# Mutating a minibinder against a Paraburkholderia phasin

A tryptophan, the bulkiest residue of the site, sat on a helix rich in leucine and methionine. That helix belonged to the target, a phasin family protein from an unclassified Paraburkholderia, and against it lay a helical minibinder of 84 residues.

Target sequence: MSLDTIHESDSATGAAFACAVELIAAFEKTTALNLQALAAWLRGQHTVMDAMLSASSLAEVIELESLHRQATTRKVYAYWRRVEEIAVETCIGLLVPIPEAFGTIPGIVGGGD

Starting binder: SSIFERAEVFRIKSGRGLFELARALARGDREGVRLFKSAMRVYLRDLAEFSRAVEAGDRRRARRAARRQERFLRRFERRIRRRN

Here is the predicted structure of the unmutated complex.
Amino acid sequence: MSLDTIHESDSATGAAFACAVELIAAFEKTTALNLQALAAWLRGQHTVMDAMLSASSLAEVIELESLHRQATTRKVYAYWRRVEEIAVETCIGLLVPIPEAFGTIPGIVGGGD
Amino acid sequence: SSIFERAEVFRIKSGRGLFELARALARGDREGVRLFKSAMRVYLRDLAEFSRAVEAGDRRRARRAARRQERFLRRFERRIRRRN
């Protein structure tokens, strides 16, 4: 096994490790987001059901359900906005250059015209 | 069953409970309104415990709250059947 082979294996291993770190971070952020969203949904459900205990007419029940739907819709938008943010953060993290792992990037070596 | 599956059961039961309350209100069934509101109070206790367990990451406690709610619903369904 040559020194060049060991050096390339270490560099590829370093890049793979960096990608794994980014994906693990994305998984952790997503898991935390999902638990937070679940907790918020459960609190909202409790709030609307508790308000229903005071309802004395069908009209009151319908109004409370409408308000609950509006609040839920806003939470759904906020959830997907956060999902998008996590995705962007992950993409940026995966695209961070690894110049020291592969030497310098002195410039783009293009095919001359 | 995951916590999300158990939360879905709470969602389904909430929707059915609200439908029956709305139905009782529309019919002027005062006994029905009182009965379903009484059931909602017990349900809310179990929902609050389930929610606290989810926030704490305590799956055992969440499972216990879900099982209590299931036992209550079976008893409540028998009570409703007797009235009809």

All structures and binding effects here were computed, and would need confirming by experiment. Target residues are always labelled as such, and all others belong to the binder.

On the starting binder's first helix, R11 rested against that tryptophan, target W41, while S14 hydrogen-bonded to target Q45. The second helix ran along the stretch from target L38 to L53. This design was the first lead.

## I3P/F50K

The prediction was that I3P/F50K weakened binding. I3 had grazed target L38 and F50 had packed against target L42, but the variant could not be placed reliably. Proline tends to disrupt helices, and lysine is a poor partner for leucine, so either could have been responsible.

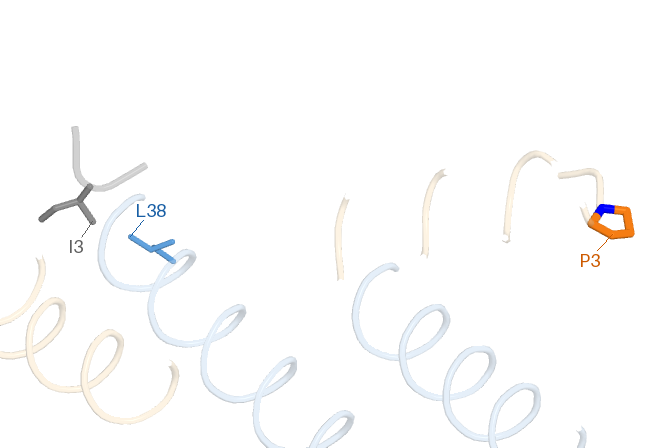
I3P is laid onto the earlier pose near target L38, with the old side chain gray, the new one orange and target residues blue. Dashes in these pictures mark polar contacts in a single prediction; the discussion ignores those that don't recur across predictions.

## A26L/Y43W

Carrying A26L/Y43W, the binder was impaired in predicted binding relative to the current lead. A26 had brushed target L58, and Y43 had rested on target M49. Both replacements added bulk and may have crowded the interface, though no dependable pose emerged to confirm this.

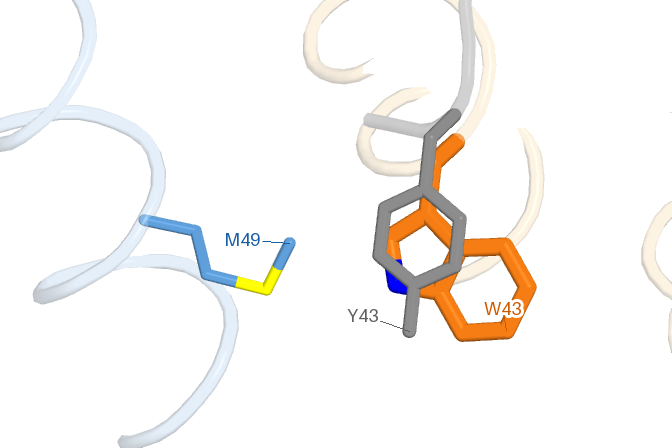
Y43W is shown with target M49.

## I3F/L18R

The I3F/L18R variant's computed affinity rose far above that of the current lead. L18 had packed against target M49 and M52. R18 kept those contacts, reached target V48 and formed a salt bridge with target E65, while nearby L21 settled against target M52.

Arginine can suit the border of a hydrophobic patch, because its carbon chain packs while its charged tip reaches a polar partner. F3 only skimmed target L35 and L38, making L18R the likelier contributor, although neither mutation was tried alone. Both were carried forward in the new lead.

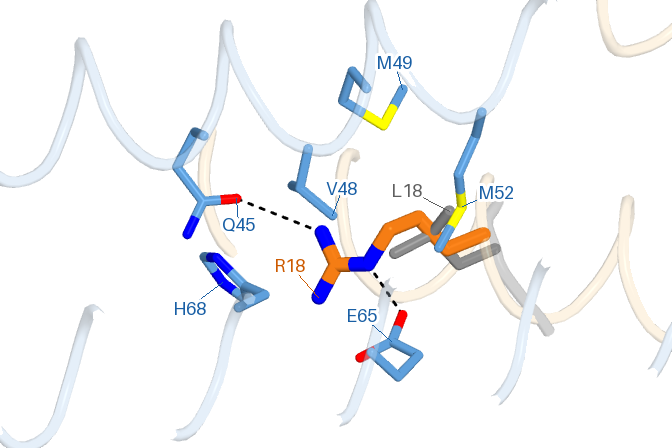
L18R is shown among target Q45, V48, M49, M52, E65 and H68.

## L25I/L44F/E55V

After L25I/L44F/E55V, the modelled affinity was much lower, and the binder's position was uncertain. L25 had lain against target loop residues S56 and S57, L44 had nestled among target H46, M49, D50 and L53, and E55 had lacked a stable partner. A rigid ring may have fitted poorly in the space around position 44.

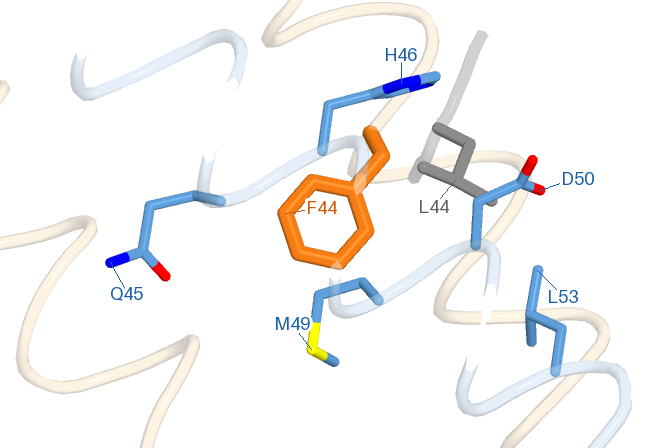
L44F is shown with target Q45, H46, M49, D50 and L53.

## F4Y/A7M/L47F

F4Y/A7M/L47F was expected to weaken binding greatly. M7 packed against target L38 and L42, where alanine had hardly reached, but Y4 lost the hold F4 had on target N34 and L38. Position 47 traded target Q45 and H46 for target L42, and L25, L44 and V54 also lost contacts. The local gain apparently could not offset loosening along the interface.

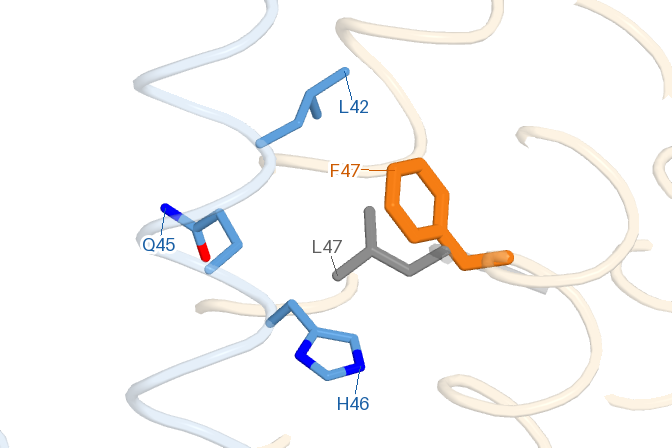
L47F is shown with target L42, Q45 and H46.

## Y43L/L44F

With Y43L/L44F, the binder was severely impaired in computed binding. Y43 and L44 had both pressed on target M49, yet neither replacement held a steady contact. The pose shifted, separating R18 from target M49 and M40 from target L53. This suggested that shape mattered here as well as hydrophobicity.

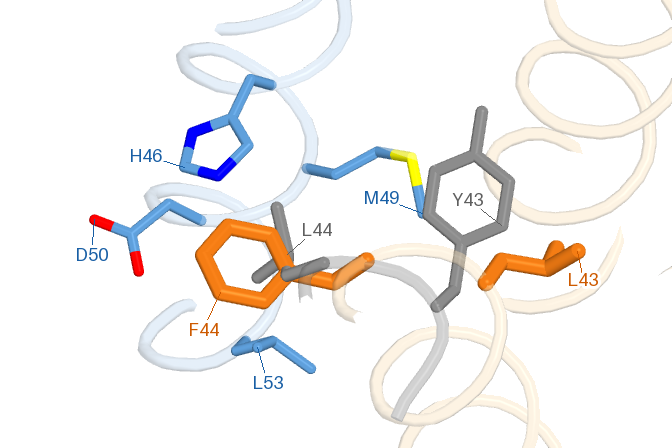
Y43L and L44F are shown with target H46, M49, D50 and L53.

## A7V/R18Y/F50W

The A7V/R18Y/F50W variant's predicted affinity sank far below that of the current lead. No trustworthy pose was found, but tyrosine could not have kept the salt bridge to target E65. The larger side chains at position 7, near target L38, and position 50, on target L42, may have added strain.

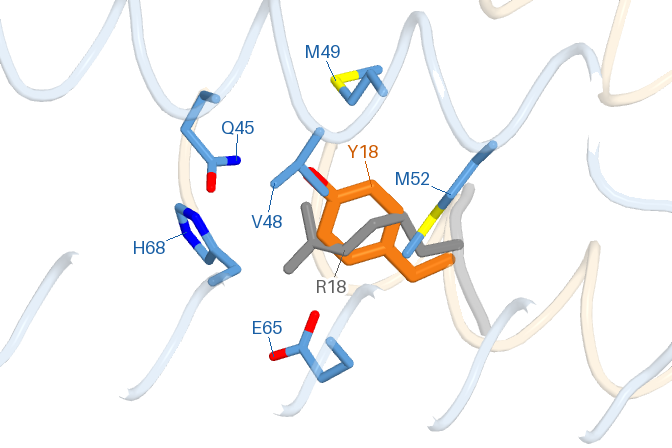
R18Y is shown with target residues including V48, M49, M52 and E65.

## F4L/L44S

After F4L/L44S, the computed affinity was about the same. L4 kept only a glancing contact with target L38. S44 exchanged leucine's packing for hydrogen bonds to target H46 and D50, and S51 bonded to the backbone of target A39. S14 and A48 gained packing, while M40 lost target M52 and L53.

The gains plausibly balanced the losses, as can happen where a site offers both polar and nonpolar partners. The current lead was kept.

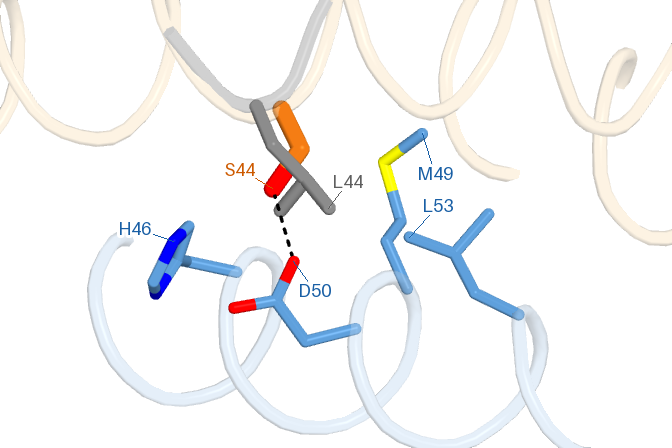
L44S is shown with target H46, M49, D50 and L53.

## L44E/S51Y/E55L

The estimate was that L44E/S51Y/E55L weakened binding. The binder took a different pose, in which E44 and L55 had no lasting partners and Y51 grazed target M52, whereas S51 had grazed target L42. Since polar serine had been tolerated at position 44, glutamate's length or its repulsion by target D50 was a likelier problem than polarity itself.

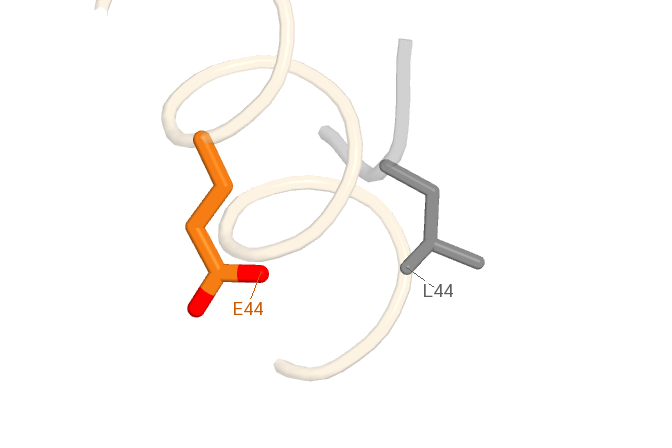
L44E is shown with the old binder laid onto the new pose and no target residue close enough to draw.

## R18E/L47Y

Carrying R18E/L47Y, the binder fell far behind the current lead in modelled binding. It adopted another pose, with E18 just reaching target F17 and V21, and Y47 brushing target M49 instead of packing against target Q45 and H46. In the old pose, E18 would have faced the like charge of target E65, which may have encouraged the move.

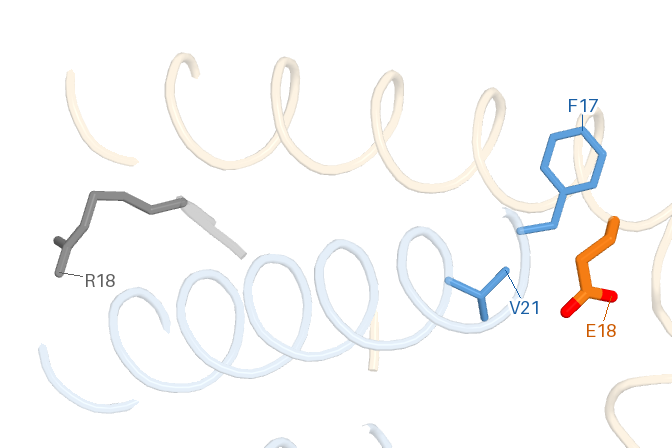
R18E is shown near target F17 and V21, with the old binder laid onto the new pose.

## K37R/L47D/E55R

The K37R/L47D/E55R variant's expected affinity dropped far below that of the current lead. K37 had hydrogen-bonded to the backbone of target L53 and A55. In the altered pose, neither R37 nor R55 found a steady partner, and D47 lay against target M49. Arginine may have missed lysine's bonding geometry, or burying a charge at position 47 may have been costly.

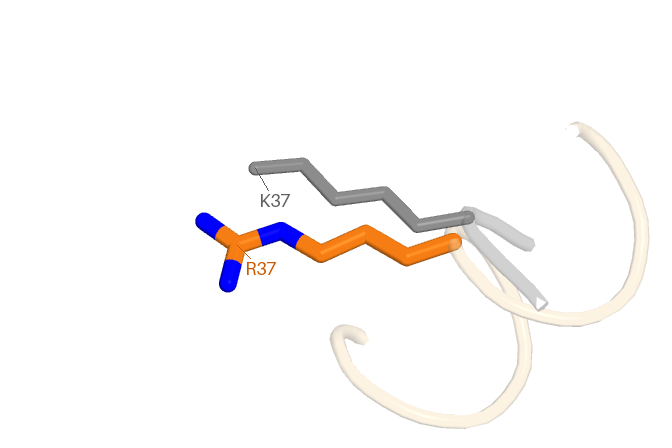
K37R is shown with the old binder laid onto the new pose and no target residue within drawing range.

## A22L/L25V

After A22L/L25V, the predicted affinity was lower. A22 had lightly touched target L58 and V61, and L25 had lain along the target loop. Both new side chains met target I24 in a different pose. Extra bulk at 22 or shorter reach at 25 may have spoiled the original fit.

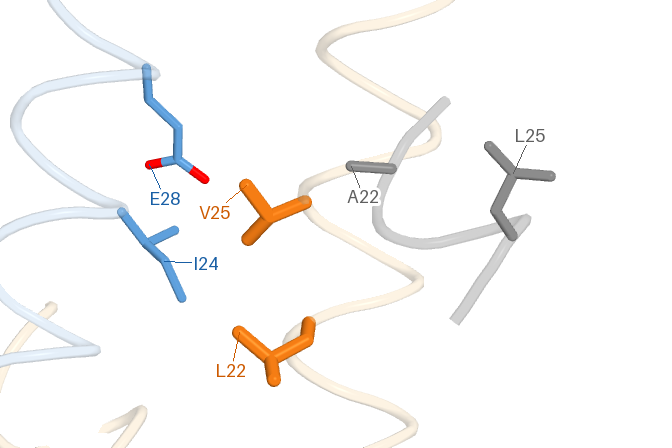
A22L and L25V are shown near target I24 and E28, with the old binder laid onto the new pose.

## L47M/F50Y/V54I

L47M/F50Y/V54I was predicted to weaken binding sharply. M47 kept target H46 but lost target Q45. F50 and V54 had both covered target L42, whereas Y50 and I54 made no stable contact, and L21, L25 and M40 lost packing too. Together, these conservative mutations seemed enough to upset a close fit.

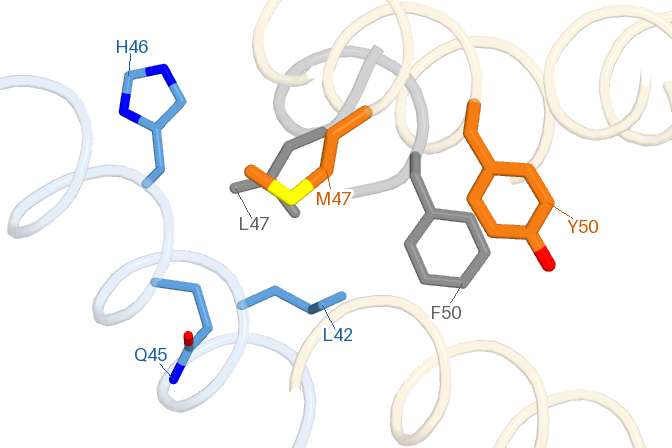
L47M and F50Y are shown with target L42, Q45 and H46.

## F4T/R18M/L47H

Bearing F4T/R18M/L47H, the binder was greatly impaired in computed binding and had no well-defined pose. Methionine lacked arginine's charge for target E65, threonine offered target L38 less surface than phenylalanine, and histidine put a polar ring beside target Q45 and H46. Any of these could have contributed.

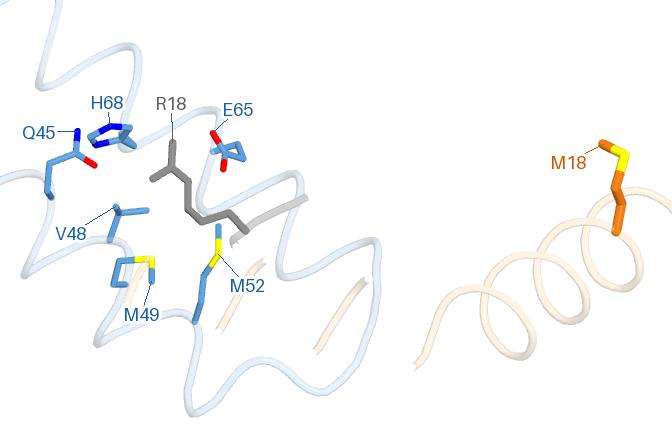
R18M is laid onto the earlier pose among target residues including V48, M49, M52 and E65.

## L47E/V54A

The L47E/V54A variant's modelled affinity sank below that of the current lead. E47 replaced leucine's packing with a hydrogen bond to target H46, and A54 no longer reached target L38 or L42. Elsewhere F3 and S14 gained contacts while L25 and M40 lost some. The new bond apparently did not repay the lost hydrophobic burial.

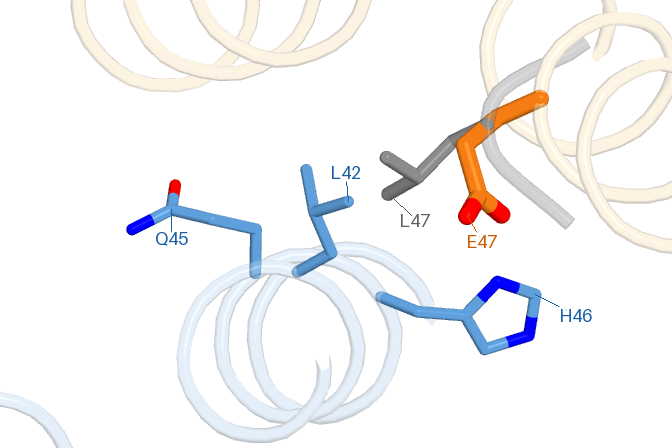
L47E is shown with target L42, Q45 and H46.

## L21V/L25Y/M40E

After L21V/L25Y/M40E, the expected affinity was far lower. L21 had contacted target M52 and V61, and M40 had covered target M49, M52 and L53. In a changed pose, both positions lost their partners, and Y25 met target I24 instead of the loop. A charge facing so hydrophobic a patch was one likely cause.

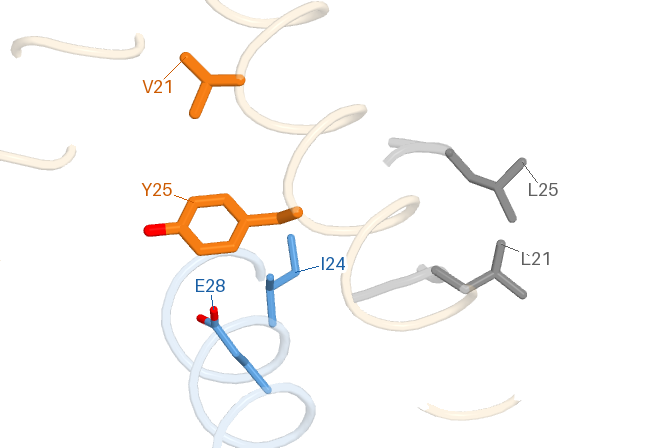
L21V and L25Y are shown near target I24 and E28, with the old binder laid onto the new pose.

## F3M/R18N

The prediction was that F3M/R18N weakened binding greatly. Position 3 remained marginal, just touching target L35. N18 kept target M52 but lost target V48 and M49, and a hydrogen bond replaced the salt bridge to target E65. M40 also lost target L53. This hinted that arginine's length and charge both mattered.

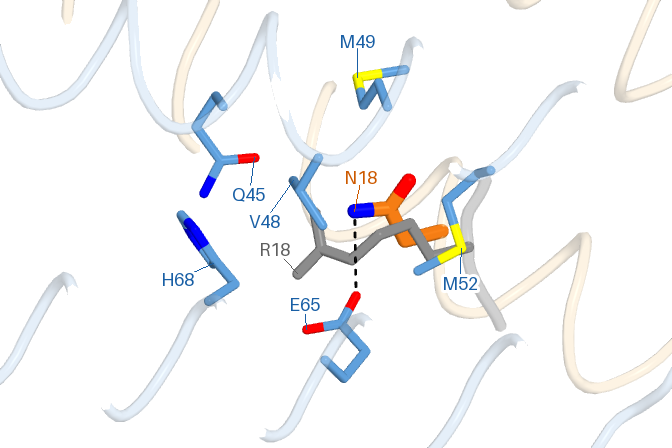
R18N is shown among target Q45, V48, M49, M52, E65 and H68.

## G17L/A39M/A65V

Carrying G17L/A39M/A65V, the binder was improved in predicted binding over the current lead. G17 had made no steady contact, whereas L17 packed against target M49. Leucine also favors a helix more than glycine does, so it may have helped in both ways. Positions 39 and 65 had no stable target contact before or after, though indirect effects could not be excluded. All three mutations were carried forward.

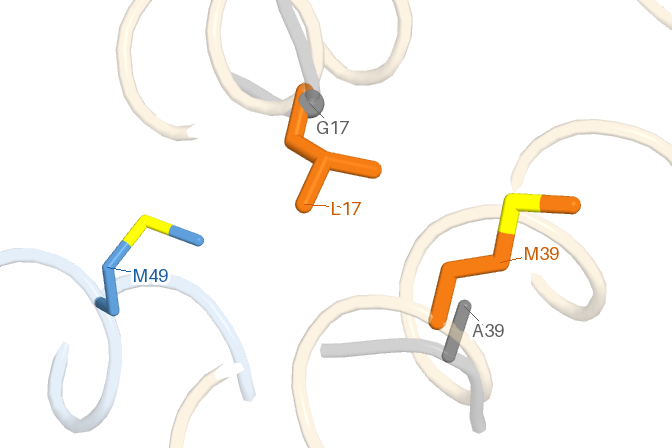
G17L and A39M are shown with target M49.

## L73F/E77M

The L73F/E77M variant's computed affinity stayed roughly level with that of the current lead. Both positions lay on the third helix and engaged the target neither before nor after, which probably explained the result. F10 lost its contact with target W41 at no evident cost. The mutations were not kept.

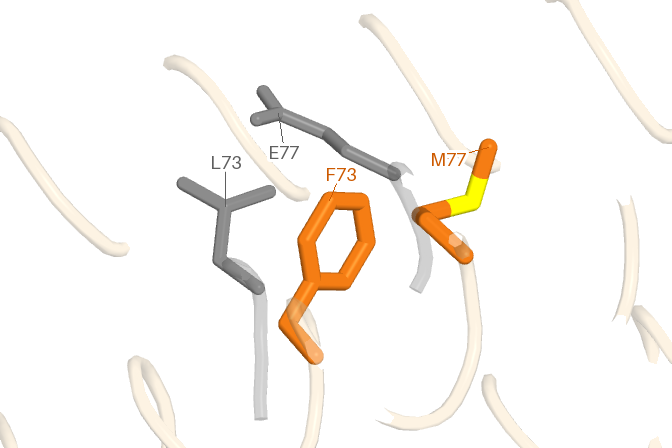
L73F and E77M are shown with no target residue near enough to draw.

## The final design: I3F/G17L/L18R/A39M/A65V

The best design combined I3F/L18R with G17L/A39M/A65V. It was predicted to bind far better than the starting binder, and its interface was modelled with confidence.

Final sequence: SSFFERAEVFRIKSGRLRFELARALARGDREGVRLFKSMMRVYLRDLAEFSRAVEAGDRRRARRVARRQERFLRRFERRIRRRN

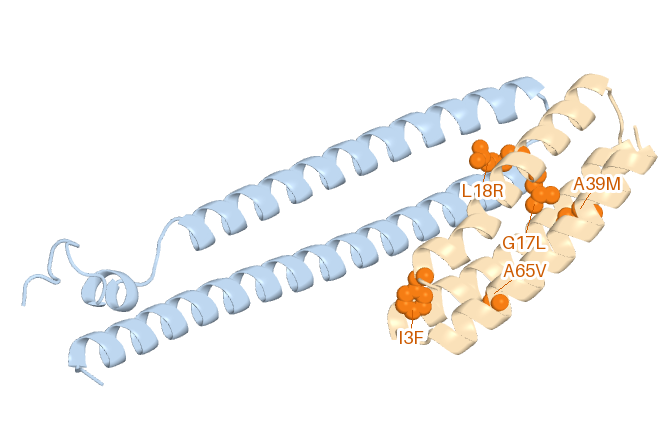
The whole final complex is shown with the target pale blue, the binder pale orange and the side chains that differ from the start as orange spheres.

## What this target wants from a binder

The predictions favored hydrophobic cover over target M49, M52 and L53, supplied by L17, L21, M40, Y43 and L44. At the edge of that patch they favored a long, positive side chain, R18, which packed while pairing with target E65.

Further along, the best design kept nonpolar F4, F50 and V54 around target L38 and L42, with L47 against target Q45 and H46, and F10 and R11 on target W41. L25 met the target loop, and S14 and K37 supplied hydrogen bonds.

Because the mutations came in groups, the lessons for single positions remained inferences. Even so, the predictions disfavored every variant that replaced R18, L25, L47 or F50, put an acid at 40 or 44, or placed phenylalanine at 44. Serine at 44, tried alongside F4L, was tolerated without gain. Overall, they favored preserving the close fit of the second helix while extending the first helix's contacts around the target's methionines.